The target is an Rrf2 family transcriptional regulator from Gammaproteobacteria.

Target sequence: MQIAKSTDYALRVLIYAFSKQRELVTQQEIADFFDISREHLRKIVHELAKGGFLVTRRGKNGGIALARHASEINVAEVVMLFETKAALIDCDGMACVLSSNCRLRSVFNEADRSFMQTLAKYSLADIVNDSTQRLIFA

Starting nanobody, numbered sequentially along the chain: EVQLVESGGGLVQAGGSLRLFCAASGFTLSDYLVAWLRQAPGKRREWVALISTSGLPVYADSVKDRFTISRDNAKNTVSLQMNSLKPEDTAIYFCARYGGGEPALWGQGTQVTVSS

All structures and binding effects described here come from computation rather than measurement.

## Round 1: G100I

What happens when the binder's CDR3 takes a branched side chain, with G100I?

Result: The variant is inferior by the score, so the starting nanobody remains the working design. G100 has no steady target contact, whereas isoleucine packs against the target's L81 and F82. Elsewhere, binder S52 loses target M80, while binder Y98 and G101 gain contacts. The added packing may not repay the loss of glycine's flexibility.

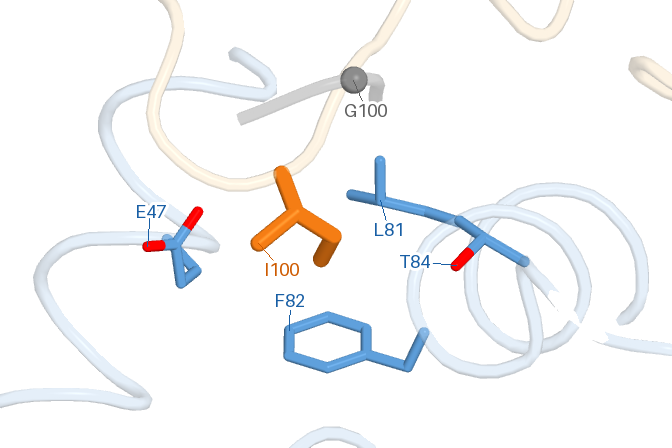
G100I near target L81 and F82, with the old binder laid onto the new pose; the old side chain is gray, the new one orange and the target's residues blue. Here and below, any dashes link polar atoms that lie close in one sampled model; the text goes by what most predictions agree on, which may be fewer bonds.

## Round 2: L33M

How does the binder respond to L33M in CDR1?

Result: The two designs are about level by the score, and leucine stays. Both side chains rest against the target's M80 and L81. Methionine is hydrophobic and similar in size to leucine, which probably lets it cover the same patch.

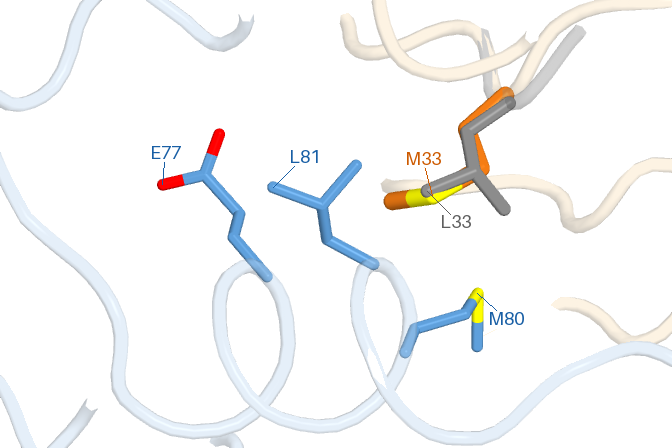
L33M with target E77, M80 and L81.

## Round 3: Y98R

Binder Y98, in CDR3, hydrogen-bonds to the target's E77. What does Y98R do opposite this acidic residue?

Result: The variant is expected to be a much weaker binder and is set aside. It has no reliable modelled pose, so its contacts cannot explain the drop. Arginine could in principle pair with glutamate, but this site may prefer an uncharged side chain with a broad nonpolar surface.

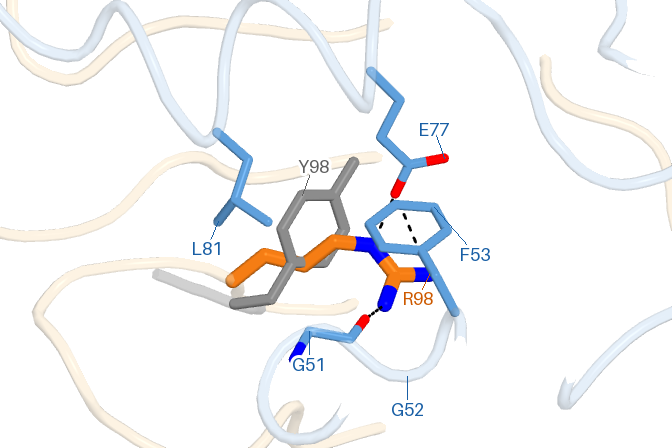
Y98R with target G51, F53, E77 and L81.

## Round 4: L56Q

What follows from L56Q, which puts an amide into the binder's CDR2?

Result: By the score, this design is far inferior, and L56 is kept. Leucine lies against the target's M80, R113 and M116, while the glutamine variant cannot be placed with confidence. Two methionines and the hydrocarbon stem of an arginine make a greasy surface, plausibly a poor home for a polar group.

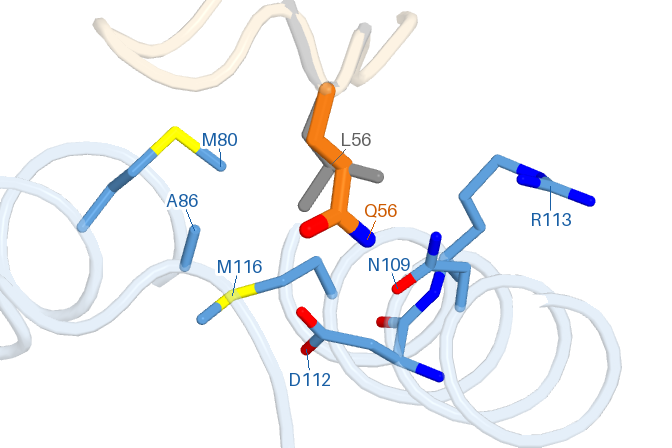
L56Q near target M80, R113 and M116, with the variant laid onto the earlier design's pose.

## Round 5: P103L

Binder P103, in CDR3, leans on the target's K50. How does P103L fare?

Result: A much weaker binder is expected, so the working design is unchanged. The prediction settles on no trustworthy pose, leaving the cause uncertain. Leucine's larger hydrophobic side chain may be awkward at this point in the loop.

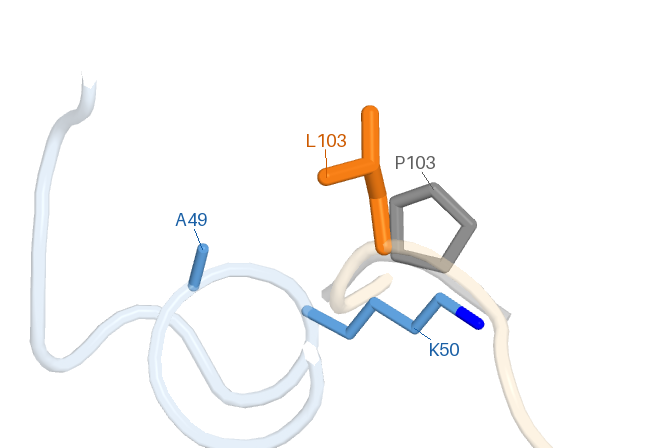
P103L with target A49 and K50.

## Round 6: P57D

What comes of placing a negative charge in the binder's CDR2 with P57D?

Result: This variant is expected to be a stronger binder and becomes the working design. Proline only grazes the target's R113 and Q117. Aspartate forms a salt bridge with R113, and its backbone hydrogen-bonds to the same residue. That complementary pairing probably explains the gain. In the binder's framework, R44 also gains a hydrogen bond to target H69 and R45 packs against target E72, although binder S52 loses target M80.

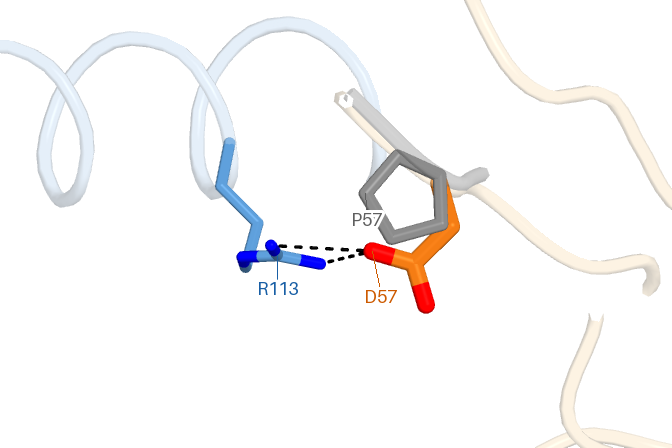
P57D with target R113.

## Round 7: L33Q and Y98R

With D57 in place, how do the binder changes L33Q and Y98R behave together?

Result: The pair is far inferior by the score, and neither is kept. Q33 hydrogen-bonds to the backbone of target M80 and touches M80 and T84, but gives up leucine's contact with L81. R98 replaces tyrosine's hydrogen bond to target E77 with a salt bridge and also reaches G51 and F53. However, it sits near the target's R68, which may repel it. Y98R already fares badly alone in round 3, so the share due to L33Q is unknown.

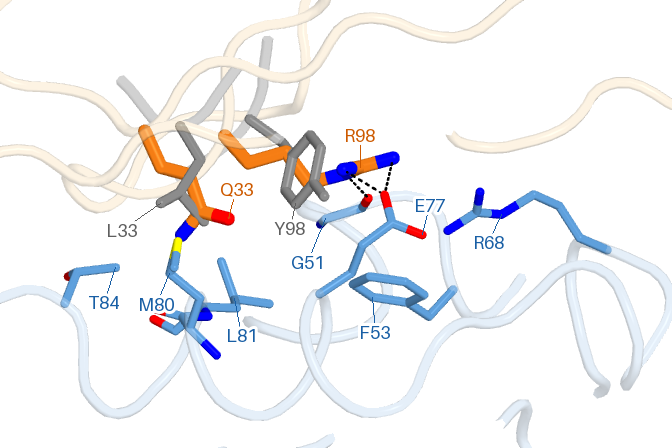
Y98R and L33Q with target R68, E77, M80 and L81.

## Round 8: G99P

What is the effect of stiffening the binder's CDR3 with G99P?

Result: The change is expected to make a much weaker binder and is dropped. Glycine hardly meets the target's L81, while proline packs against both L81 and K50. Meanwhile, binder R45 loses its salt bridge to target E72, and binder V58 loses target M80. Proline restricts the backbone, perhaps forcing a loop shape that seats the whole binder less well.

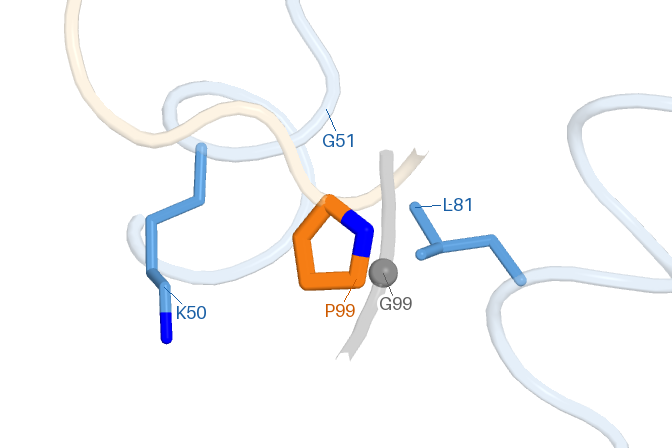
G99P with target K50, G51 and L81.

## Round 9: L56M and P103N

What happens when the binder takes L56M in CDR2 along with P103N in CDR3?

Result: The combination is superior by the score, and both changes enter the working design. M56 keeps leucine's contacts with the target's M80, R113 and M116 and adds D112. N103 only brushes target K50, as proline does by this stage, and binder W47 loses target E77. A long, flexible hydrophobic chain plausibly suits position 56, but neither change is tested alone, so the credit cannot be assigned.

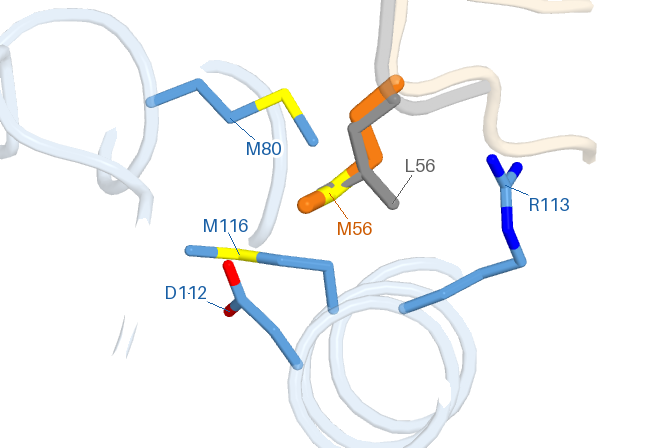
L56M with target M80, D112, R113 and M116.

## Round 10: L50N

Binder L50, in CDR2, packs against the target's E77 and M80. Where does L50N lead?

Result: The variant is far inferior by the score, so leucine remains. Asparagine holds on to M80 but loses E77, which binder W47 regains. Binder L33 also parts from target L81, and binder L37 and R45 stop packing against target E72. A smaller, polar side chain may fill this space poorly and loosen the surrounding fit.

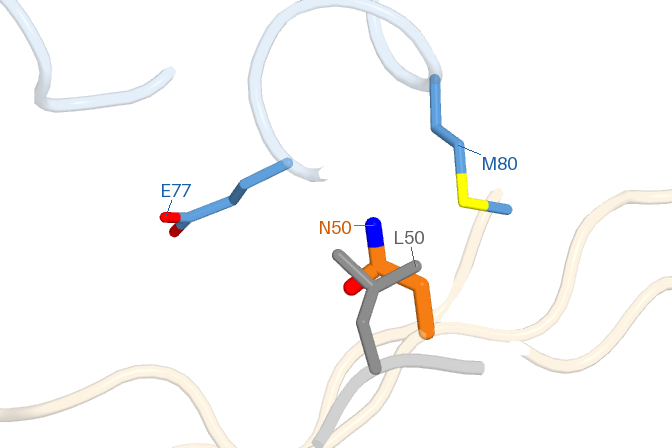
L50N with target E77 and M80.

## Round 11: A104V

How does adding bulk to the binder's CDR3 with A104V turn out?

Result: A stronger binder is expected, and V104 joins the working design. Alanine makes a backbone-to-backbone hydrogen bond with the target's K50 and touches G51. Valine preserves both and reaches G52. These target glycines have no side chains, which likely lets a compact hydrophobic group settle close to their backbone. Binder W47 regains target E77, while binder Y98 picks up G51 and shifts its hydrogen bond to the backbone of E77.

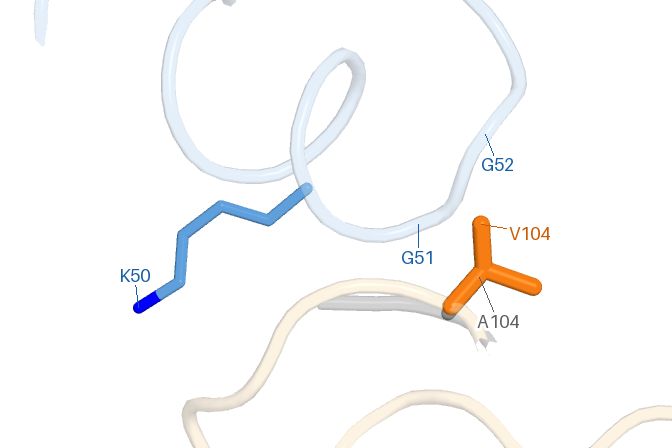
A104V with target K50, G51 and G52.

## Round 12: L50Y

What does an aromatic ring do in the binder's CDR2, through L50Y?

Result: It is expected to give a much weaker binder and is not adopted. Like asparagine, tyrosine keeps the target's M80 but loses E77. Binder W47 loses E77 too, and binder L37 and R45 no longer pack against target E72. With both a smaller and a larger replacement faring badly, this site seems to favor leucine's shape and nonpolar character.

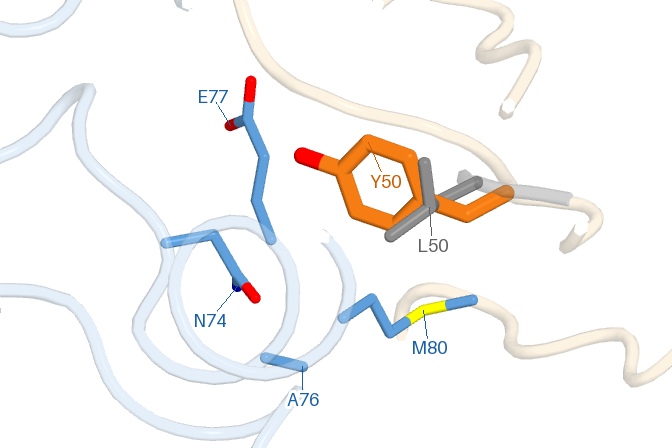
L50Y with target N74, E77 and M80.

## Round 13: G101D

The backbone of binder G101, in CDR3, hydrogen-bonds to the target's K50. What does G101D do near this lysine?

Result: By the score the variant is far inferior, and glycine stays. Aspartate scarcely touches K50, forms no salt bridge with it and loses the backbone bond. Binder R44 also trades its hydrogen bond to target H69 for a salt bridge with E72. The loop may rely on a backbone shape that comes easily only to glycine.

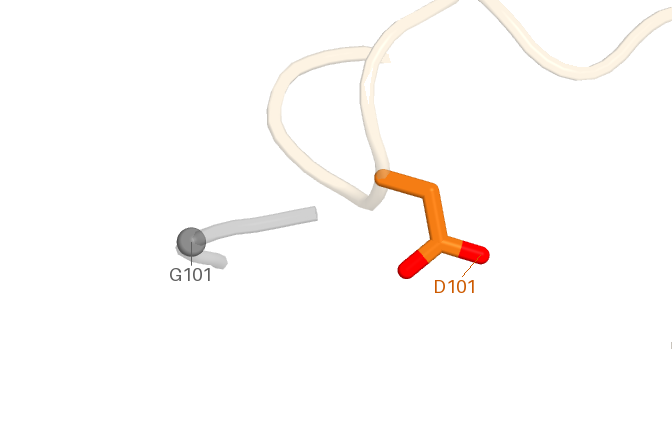
G101D, with the old binder laid onto the new pose and no target residue close enough to be drawn.

## Round 14: V104Q

How does the binder take to a longer, polar side chain, with V104Q?

Result: This design is expected to be a much weaker binder, so valine is retained. Glutamine keeps the backbone bond to target K50 and the contact with G52, but loses G51, which both alanine and valine touch. Binder R44 also loses its hydrogen bond to target H69. The backbone bond alone appears insufficient without a small nonpolar group close to G51.

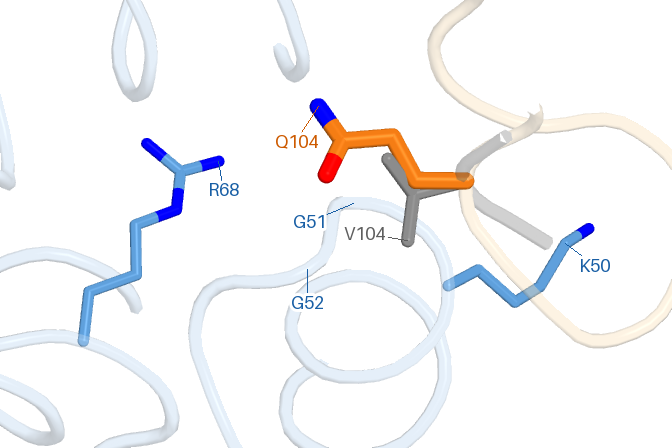
V104Q with target K50, G51 and G52.

## Round 15: L33V

What happens if the binder's CDR1 side chain is shortened by L33V?

Result: The shorter variant is far inferior by the score and is discarded. Valine still meets the target's M80 but no longer L81, and binder R45 loses its salt bridge to target E72. Since methionine touches both M80 and L81 and matches leucine's outcome, reach seems to matter as well as hydrophobicity.

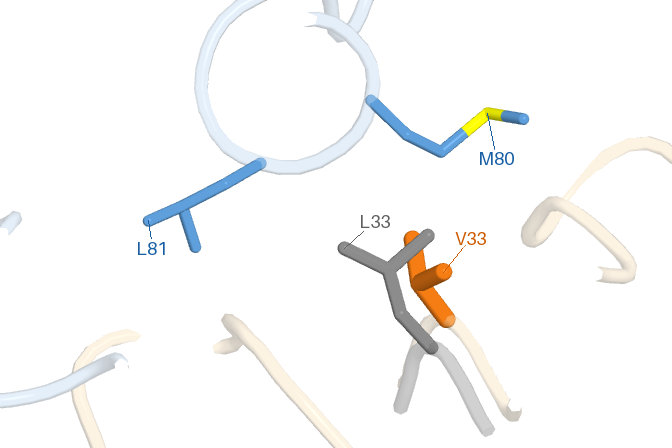
L33V with target M80 and L81.

## Round 16: L33I and G101D

What is the outcome of combining L33I with G101D in the binder?

Result: Together they are expected to yield a much weaker binder, and the working design stands. Isoleucine contacts the target's M80 and T84 rather than M80 and L81. D101 keeps the backbone bond to target K50 this time, so loss of that bond cannot be the whole explanation. G101D alone causes a large drop, leaving isoleucine's own effect unresolved.

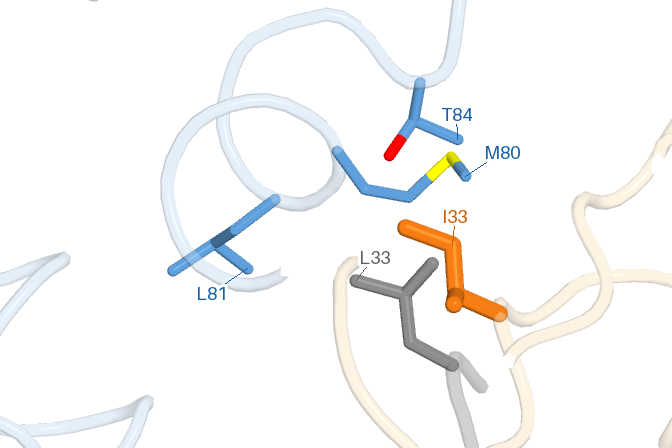
L33I with target M80, L81 and T84.

## Round 17: L33W

How does the largest side chain fare in the binder's CDR1, with L33W?

Result: Tryptophan is far inferior to leucine by the score and is not carried forward. It packs against the target's M80 and M116 but loses L81. The pose shifts, and binder R45 loses its salt bridge to target E72. The ring is probably too bulky to sit where leucine does.

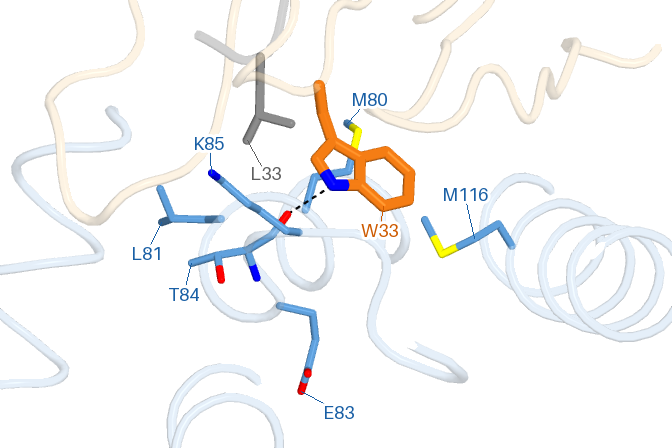
L33W with target M80, L81 and M116.

## Round 18: Y98L

What does Y98L do, removing both ring and hydroxyl from this CDR3 position of the binder?

Result: The variant is expected to bind about equally well, and tyrosine stays. Leucine retains packing against the target's G51, F53 and E77, but loses L81 and the hydrogen bond to E77's backbone. That bond therefore looks dispensable. Set beside the arginine result, this suggests that uncharged packing is what counts here.

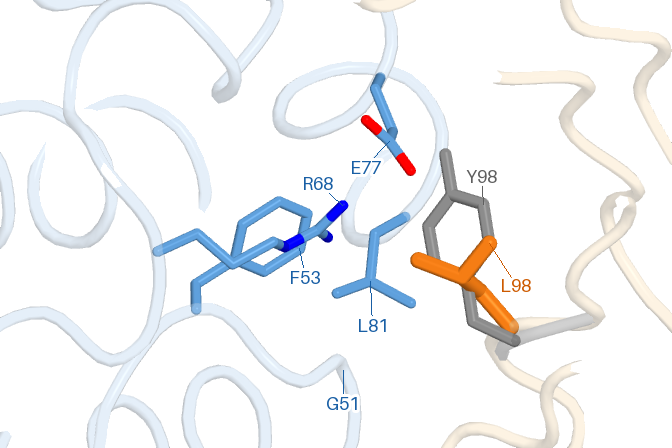
Y98L with target G51, F53, E77 and L81.

## What the target wants

The best design overall comes from round 11 and carries L56M, P57D, P103N and A104V. It is far superior to the starting nanobody by the score, and its interface is predicted with confidence.

Final sequence: EVQLVESGGGLVQAGGSLRLFCAASGFTLSDYLVAWLRQAPGKRREWVALISTSGMDVYADSVKDRFTISRDNAKNTVSLQMNSLKPEDTAIYFCARYGGGENVLWGQGTQVTVSS

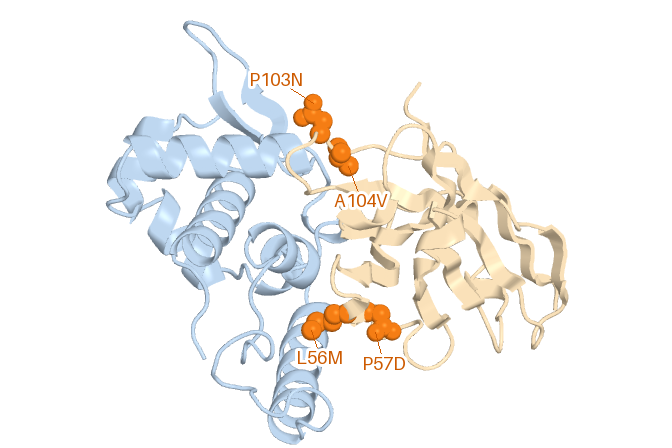
The whole final complex, with the target pale blue, the binder pale orange and the side chains that differ from the start as orange spheres.

The predictions favor medium-sized hydrophobic side chains around the target's M80, L81 and M116: leucine or methionine at binder position 33, leucine at 50, and methionine or leucine at 56. Beside them, aspartate at binder position 57 pairs with target R113.

In CDR3, they favor tyrosine or leucine at 98, glycines at 99 to 101, and valine at 104, lying against target G51 and G52 while its backbone bonds to K50. Binder R44, R45, W47, V58 and Y59 extend the modelled interface across target H69, E72, N74, Q117 and A120, though no round tests them.

The changes to avoid in the binder, on these predictions, are polar replacements at 50, 56 and 104, aromatic bulk at 33 and 50, a shortened side chain at 33, arginine at 98, leucine at 103, and the loss of those CDR3 glycines, even where a replacement adds contacts.